Researcher: The target is a bacterial mannose-6-phosphate isomerase, or possibly one domain of it. The site is a face of β-strands and neighbouring loops, and the binder has 71 residues.

Target sequence: MKEHRPWGHYEILNNSHNYQLKLLTINPSESTSLQRHYKRAEHWIVLSGTATVTVGNKVVSVNKDDQLFIDKEMIHRISNMTDQPVEIIEVQTGDYFGEDDIERLCDKYGRP

Starting binder: LERQIEESIAIWRQVARDLRNKVDGPEAANMTPEQIALFRRIIDALEKAIPTLQPELRRVRRATGRSSPNQ

Modeller: Binder helices 1 and 3 lie across that face. The target offers aliphatic side chains such as Leu21, Ile45, Ile89 and Val91, along with polar ones such as Asn14, His43 and Gln67. All structures and outcomes here are model predictions, untested by experiment.

Researcher: Each round changes the parent, the best binder so far. Would you expect Glu7Asp, Lys22Val, Phe39Asp and Ile42Gln together to loosen its hold?

Modeller: Yes, the predicted hold is much looser, so the parent stays. Binder position 22 loses its hydrogen bond to target Asn14, and position 39 leaves target Leu13. Gln42 still meets target Ile89, while position 7 had little contact to lose. Putting polar groups against hydrocarbon is plausibly costly, though no single change can be blamed.

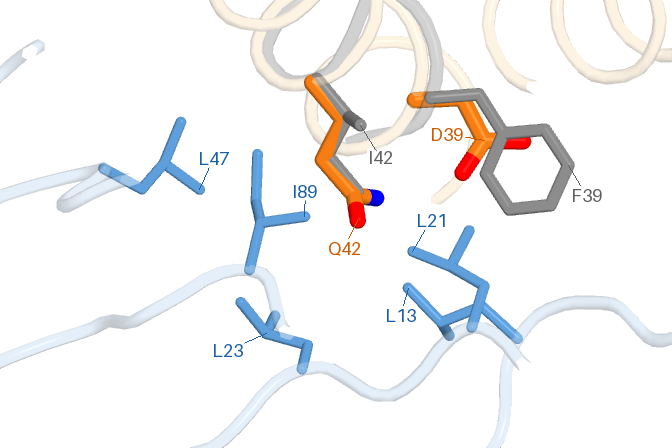
Ile42Gln and Phe39Asp with target Leu13, Leu21, Leu23, Leu47 and Ile89, showing old side chains in gray, new ones in orange and target residues in blue. The close-ups each come from a single predicted structure, whose polar contacts are dashed; only those that persist from model to model count as bonds in the text.

Researcher: Is the variant with Trp12Phe, Asp18Tyr and Ala45Val worth pursuing?

Modeller: Not for binding, which is predicted to be about unchanged. In helix 1, Phe12 keeps target His43 and Ile45 but gives up Trp44, Val91 and the hydrogen bond to Gln67. Binder position 18 switches its hydrogen bond from target Tyr19 to Asn14, and binder Val45 settles against target Ile45 and Leu47. Gains and losses may cancel, and we keep the parent.

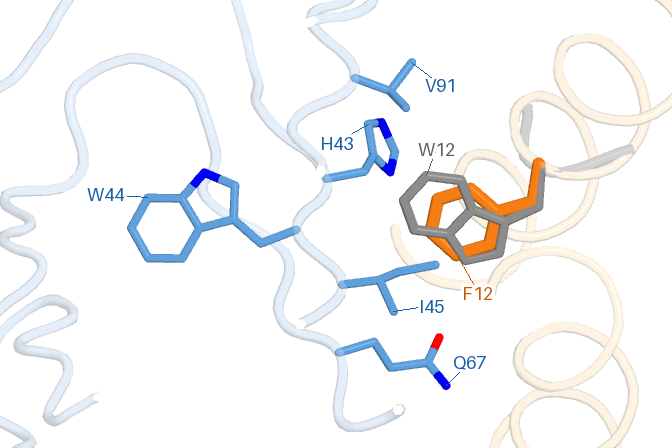
Trp12Phe with target His43, Trp44, Ile45, Gln67 and Val91.

Researcher: Is Leu19Val something I'd regret ordering?

Modeller: Not really; computed binding is similar, and the parent stands. The helix 1 leucine rests on target Asn14 and Leu21, whereas the shorter valine only grazes Leu21. That packing seems dispensable.

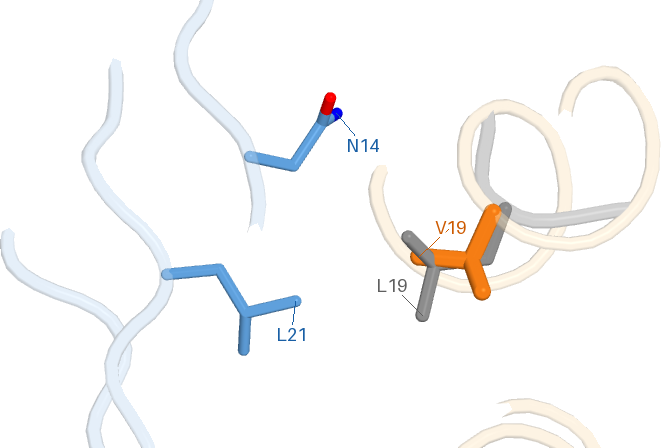
Leu19Val with target Asn14 and Leu21.

Researcher: Does Gln71Arg make the binder less sticky toward the target?

Modeller: No, it is modelled as about equally sticky, and we leave it out. Neither side chain at the binder's tip makes lasting contact, so the added charge has no steady partner.

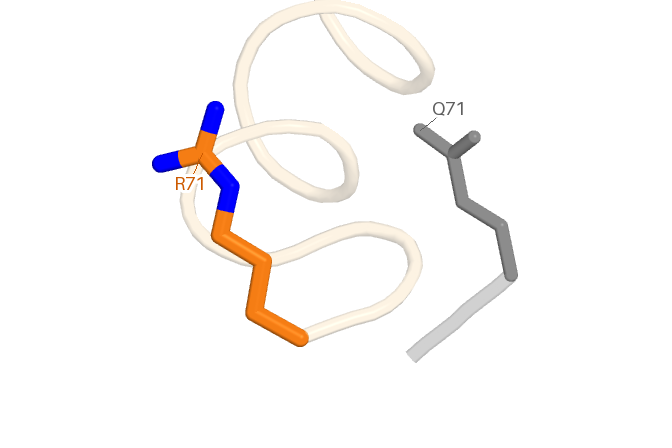
Gln71Arg, with the old binder laid onto the new pose and no target residue near enough to draw.

Researcher: Is complex formation favoured or disfavoured by Gln4Arg?

Modeller: Neither, in the prediction, so the parent stays. Early in helix 1, arginine retains the packing on target Phe69 but loses glutamine's hydrogen bond to target Asp71, apparently at little cost.

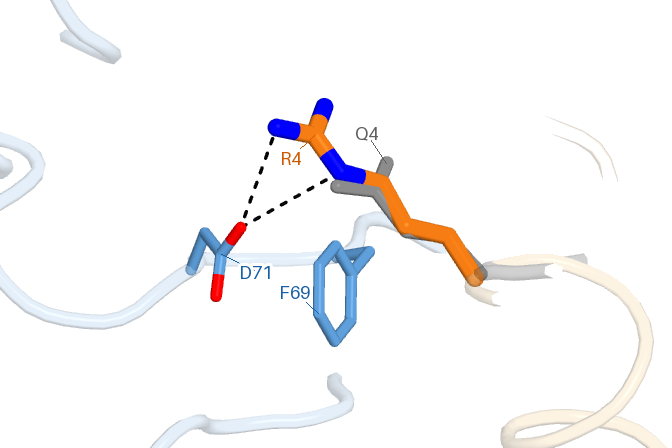
Gln4Arg with target Phe69 and Asp71.

Researcher: Is Trp12Lys a favourable change for binding?

Modeller: Yes, it is predicted to be favourable, and this becomes the parent. Lysine gives up tryptophan's packing on target His43, Trp44 and Val91, but still lies on Ile45 and hydrogen-bonds to Gln67. Binder Leu46 now reaches target Ile45 too. A flexible hydrocarbon stem with a polar tip may suit this mixed surface better than a rigid ring.

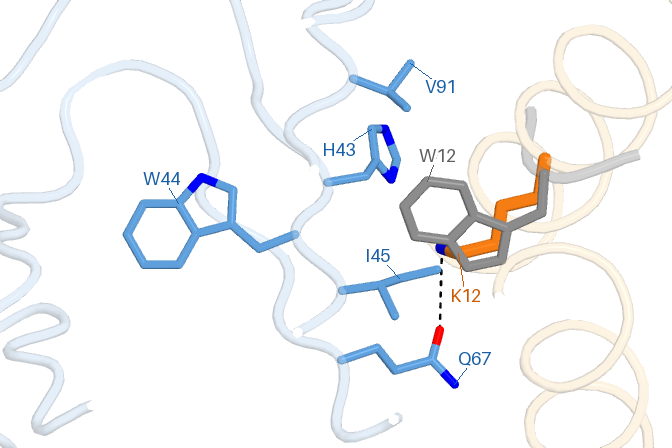
Trp12Lys with target His43, Trp44, Ile45, Gln67 and Val91.

Researcher: Would you expect Val15Gln, Lys48Asn and Leu53Thr to weaken the grip?

Modeller: Yes, the modelled grip is far weaker, and we discard them. Binder Gln15 still meets target Tyr19, Leu21 and Val91, but brings an amide into a largely nonpolar spot. In helix 3, Asn48 loses the salt bridge to target Asp65, along with an awkward closeness to Lys64, and Thr53 leaves target Gln67. The binder also shifts, so the causes are entangled.

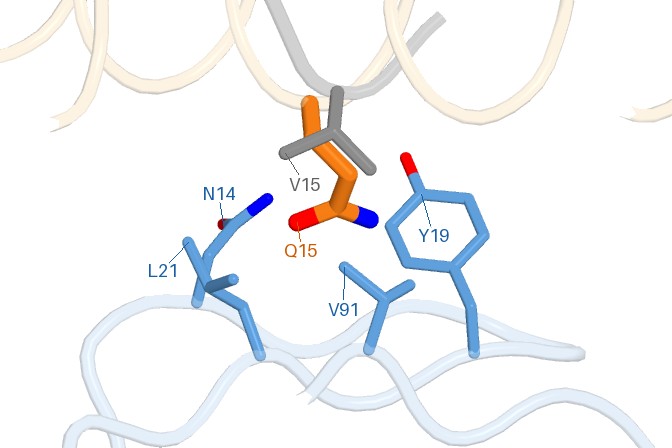
Val15Gln with target Asn14, Tyr19, Leu21 and Val91.

Researcher: Are Asp18Tyr, Leu19His and Arg41Trp together worth pursuing?

Modeller: No, predicted binding is far worse, and the parent stays. The variant has no reliable placement, so its contacts are unknown. In the parent, Asp18 hydrogen-bonds to target Tyr19, Leu19 lies on Asn14 and Leu21, and Arg41 pairs with Glu87. Tryptophan cannot form that salt bridge, and three new rings may crowd the interface.

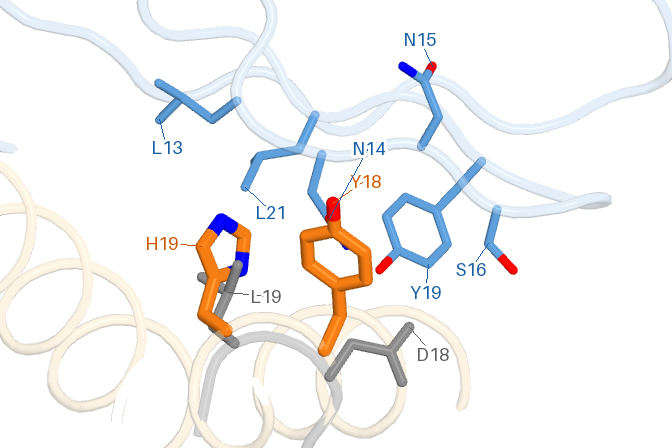
Asp18Tyr and Leu19His, laid onto the parent's pose, with target Leu13, Asn14, Tyr19 and Leu21.

Researcher: Would I regret ordering Gln4His, Lys22Met, Leu38Gln and Phe39Tyr together?

Modeller: Not really; expected binding hardly moves, and we keep the parent. Binder His4 stays on target Phe69, while Met22 loses the hydrogen bond to Asn14. In helix 3, Gln38 retains target Leu23 but loses Leu13. Binder Tyr39 keeps a ring on Leu13 and hydrogen-bonds to its backbone, which may offset the losses.

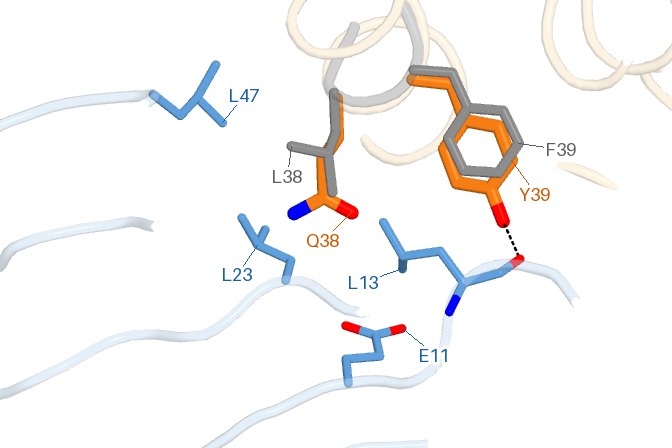
Leu38Gln and Phe39Tyr with target Glu11, Leu13, Leu23 and Leu47.

Researcher: With Gln4Arg, Asn21Glu and Gln71Arg, is the binder less sticky?

Modeller: No, its predicted stickiness is much the same, so the parent stands. Binder Arg4 stays on target Phe69 and here adds a salt bridge to target Asp71, without evident benefit. Binder positions 21 and 71 make no lasting contact before or after.

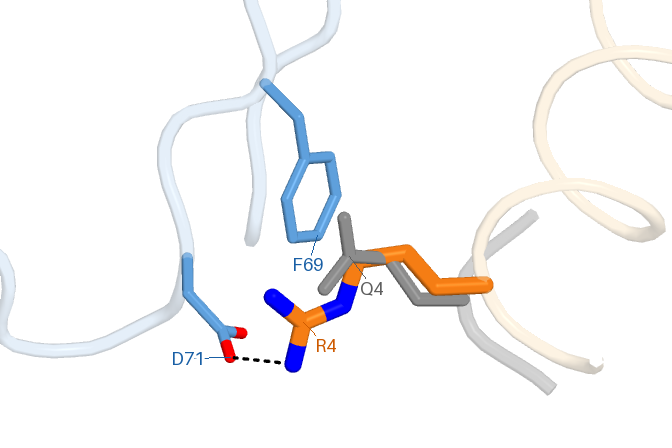
Gln4Arg with target Phe69 and Asp71.

Researcher: Do Gln4Arg, Asn21Glu and Lys22Gln favour or disfavour the complex?

Modeller: Neither, as computed, and none is kept. Binder Gln22 takes over lysine's hydrogen bond to target Asn14, and Glu21 stays out of contact. Arg4 lies on target Phe69 without the salt bridge, so that pairing looks unreliable.

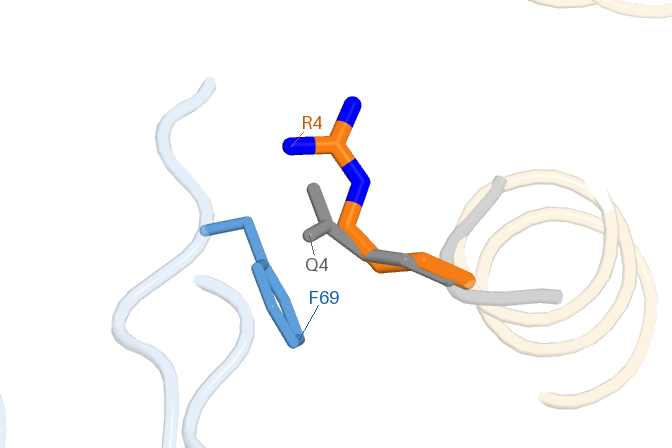
Gln4Arg with target Phe69.

Researcher: Is Lys22Gln favourable on its own?

Modeller: It is predicted to be neutral, and the parent stays. An amide can donate a hydrogen bond to target Asn14 as lysine does, so this helix 1 position seems not to need a charge.

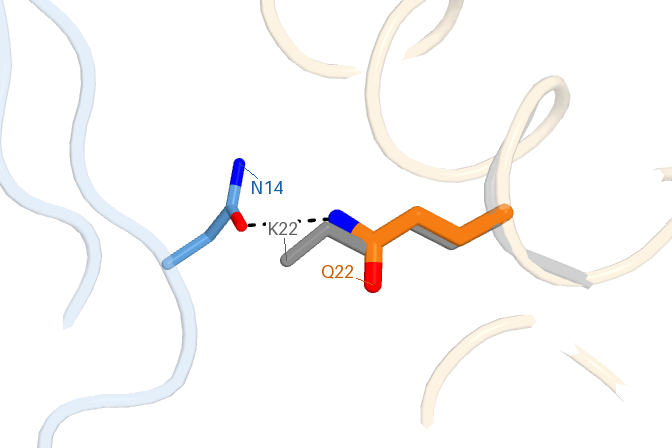
Lys22Gln with target Asn14.

Researcher: Would you expect Asn70Ser to loosen the hold?

Modeller: No, the modelled hold is about the same, and we pass it over. This swaps small polar residues in the binder's tail, where neither touches the target steadily.

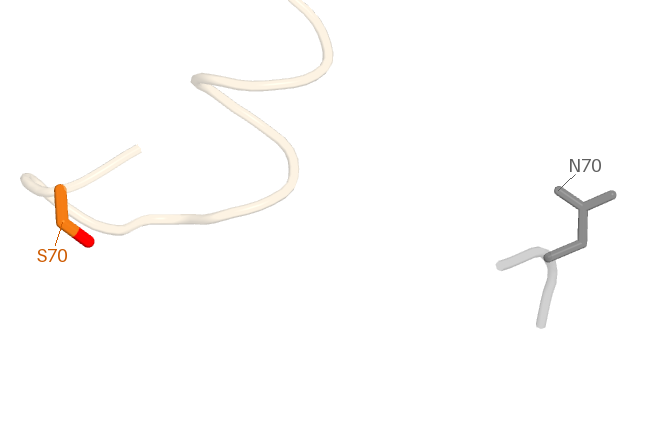
Asn70Ser, with the old binder laid onto the new pose and no target residue near enough to draw.

Researcher: Is Gln4Arg alone worth pursuing on the Lys12 parent?

Modeller: Not for binding, which is predicted to stay level, so the parent remains. Either side chain rests on target Phe69, presumably through its hydrocarbon stem.

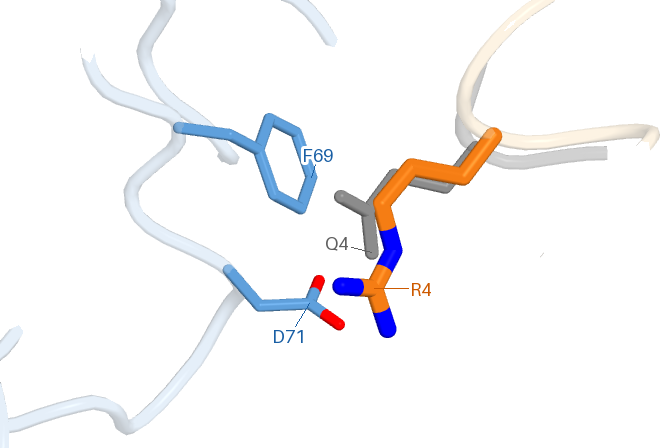
Gln4Arg with target Phe69 and Asp71.

Researcher: Would I regret ordering Gln4Arg with Pro51Ala and Pro55Ala?

Modeller: No, predicted binding improves, and all three enter the parent. Arg4 still lies on target Phe69, and neither helix 3 position makes steady contact, as proline or alanine. Binder Lys12 moves its hydrogen bond from target Gln67 to His43, Thr52 loses its bond to Gln67, and Ala49 gains packing on target Ile45. Since Gln4Arg alone is neutral, the alanines probably matter. Proline lacks the backbone hydrogen that a helix uses, so replacing it may steady helix 3.

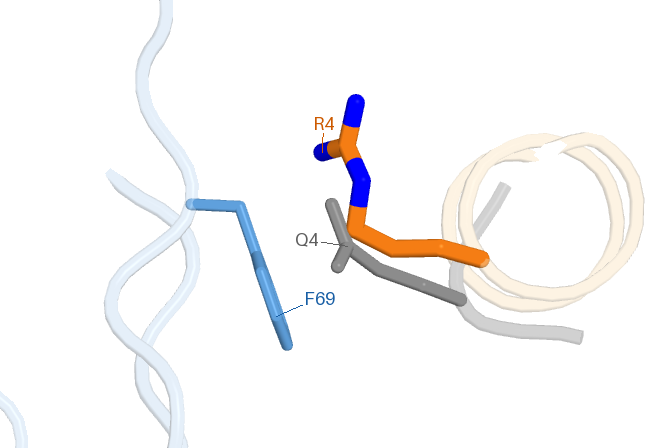
Gln4Arg with target Phe69.

Researcher: Do Lys22Tyr, Leu38Val and Ala45Lys make the binder less sticky?

Modeller: Yes, far less sticky in the prediction, and we drop them. No dependable pose emerges. In the parent, Lys22 hydrogen-bonds to target Asn14, Leu38 covers Leu13 and Leu23, and Ala45 just brushes target Ile45, Leu47 and Asp65. Lysine may crowd that last spot, where valine is tolerated, but each change remains suspect.

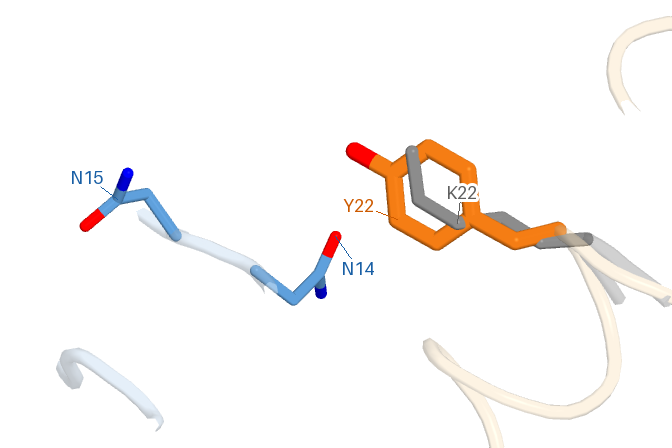
Lys22Tyr, laid onto the parent's pose, with target Asn14 and Asn15.

Researcher: Is the complex favoured or disfavoured by Val15Tyr, Phe39Ile and Leu46Met?

Modeller: Strongly disfavoured, as modelled, so the parent stays. Binder Tyr15 keeps target Tyr19 and Val91 but loses Leu21. Ile39 leaves target Leu13, and Met46 trades target Ile45 and Ile89 for Leu21. Binder Ser8 and Lys12 both lose hydrogen bonds to target His43. Tyrosine's bulk may unseat helix 1, though its effect is not isolated.

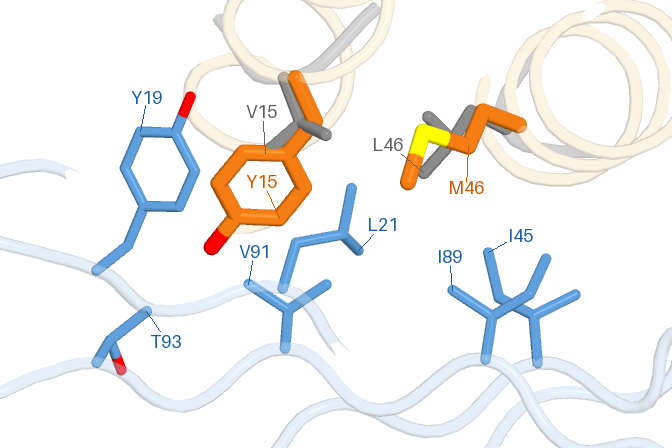
Val15Tyr and Leu46Met with target Tyr19, Leu21, Ile45, Ile89, Val91 and Thr93.

Researcher: Are Leu1Ser, Glu7Gln, Ile42Leu and Glu56Gln favourable together?

Modeller: Yes, predicted binding is better, and all four are kept. Binder positions 1, 7 and 56 make no steady contact either way. Leu42 lies on target Leu47 and Ile89 as isoleucine does, while binder Leu46 loses Ile89. These contacts don't explain the gain. Leucine's greater helix preference or the removal of two negative charges might contribute.

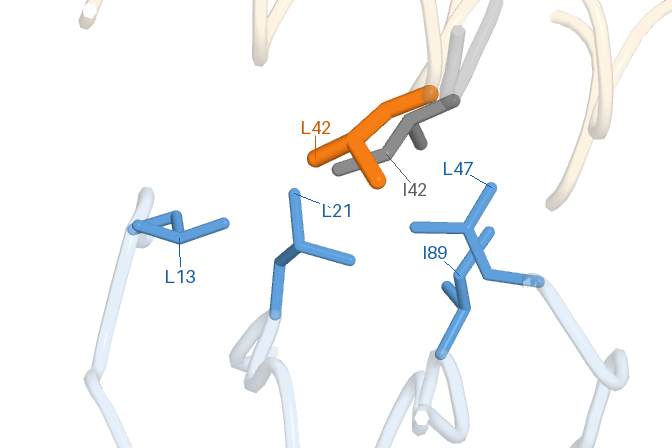
Ile42Leu with target Leu13, Leu21, Leu47 and Ile89.

Researcher: Which design comes out best overall?

Modeller: That one, carrying Leu1Ser, Gln4Arg, Glu7Gln, Trp12Lys, Ile42Leu, Pro51Ala, Pro55Ala and Glu56Gln. It is predicted to bind far better than the start, with a confidently modelled interface.

Final binder: SERRIEQSIAIKRQVARDLRNKVDGPEAANMTPEQIALFRRLIDALEKAIATLQAQLRRVRRATGRSSPNQ

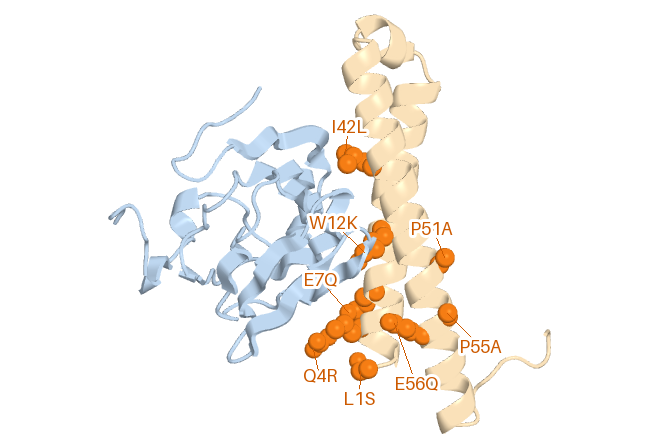
The whole final complex, with the target pale blue, the binder pale orange and side chains that differ from the start as orange spheres.

Researcher: What does this target want from a binder?

Modeller: The predictions favour an aliphatic centre. Binder Ile11 and Val15 sit against target Tyr19 and its neighbours, while Leu38, Leu42 and Leu46 cover target Leu13, Leu23, Leu47, Ile89 and Ile45. Lysine is preferred to tryptophan at binder position 12, the only gain traced to a single change.

Around that centre, they favour polar partners: binder Ser8 and Lys12 for target His43, Gln14 for Asn18, Asp18 for Tyr19, and Arg41 for Glu87. Binder position 22 accepts lysine or glutamine, position 4 is tolerant, and the tail substitutions offer nothing. Alanine appears preferable to proline at positions 51 and 55.

The cautions all come from grouped changes, so they are tentative. The predictions favour keeping binder position 15 small and nonpolar, 39 aromatic and 42 hydrophobic, and avoiding loss of the salt bridge at 41 or a long charged side chain at 45.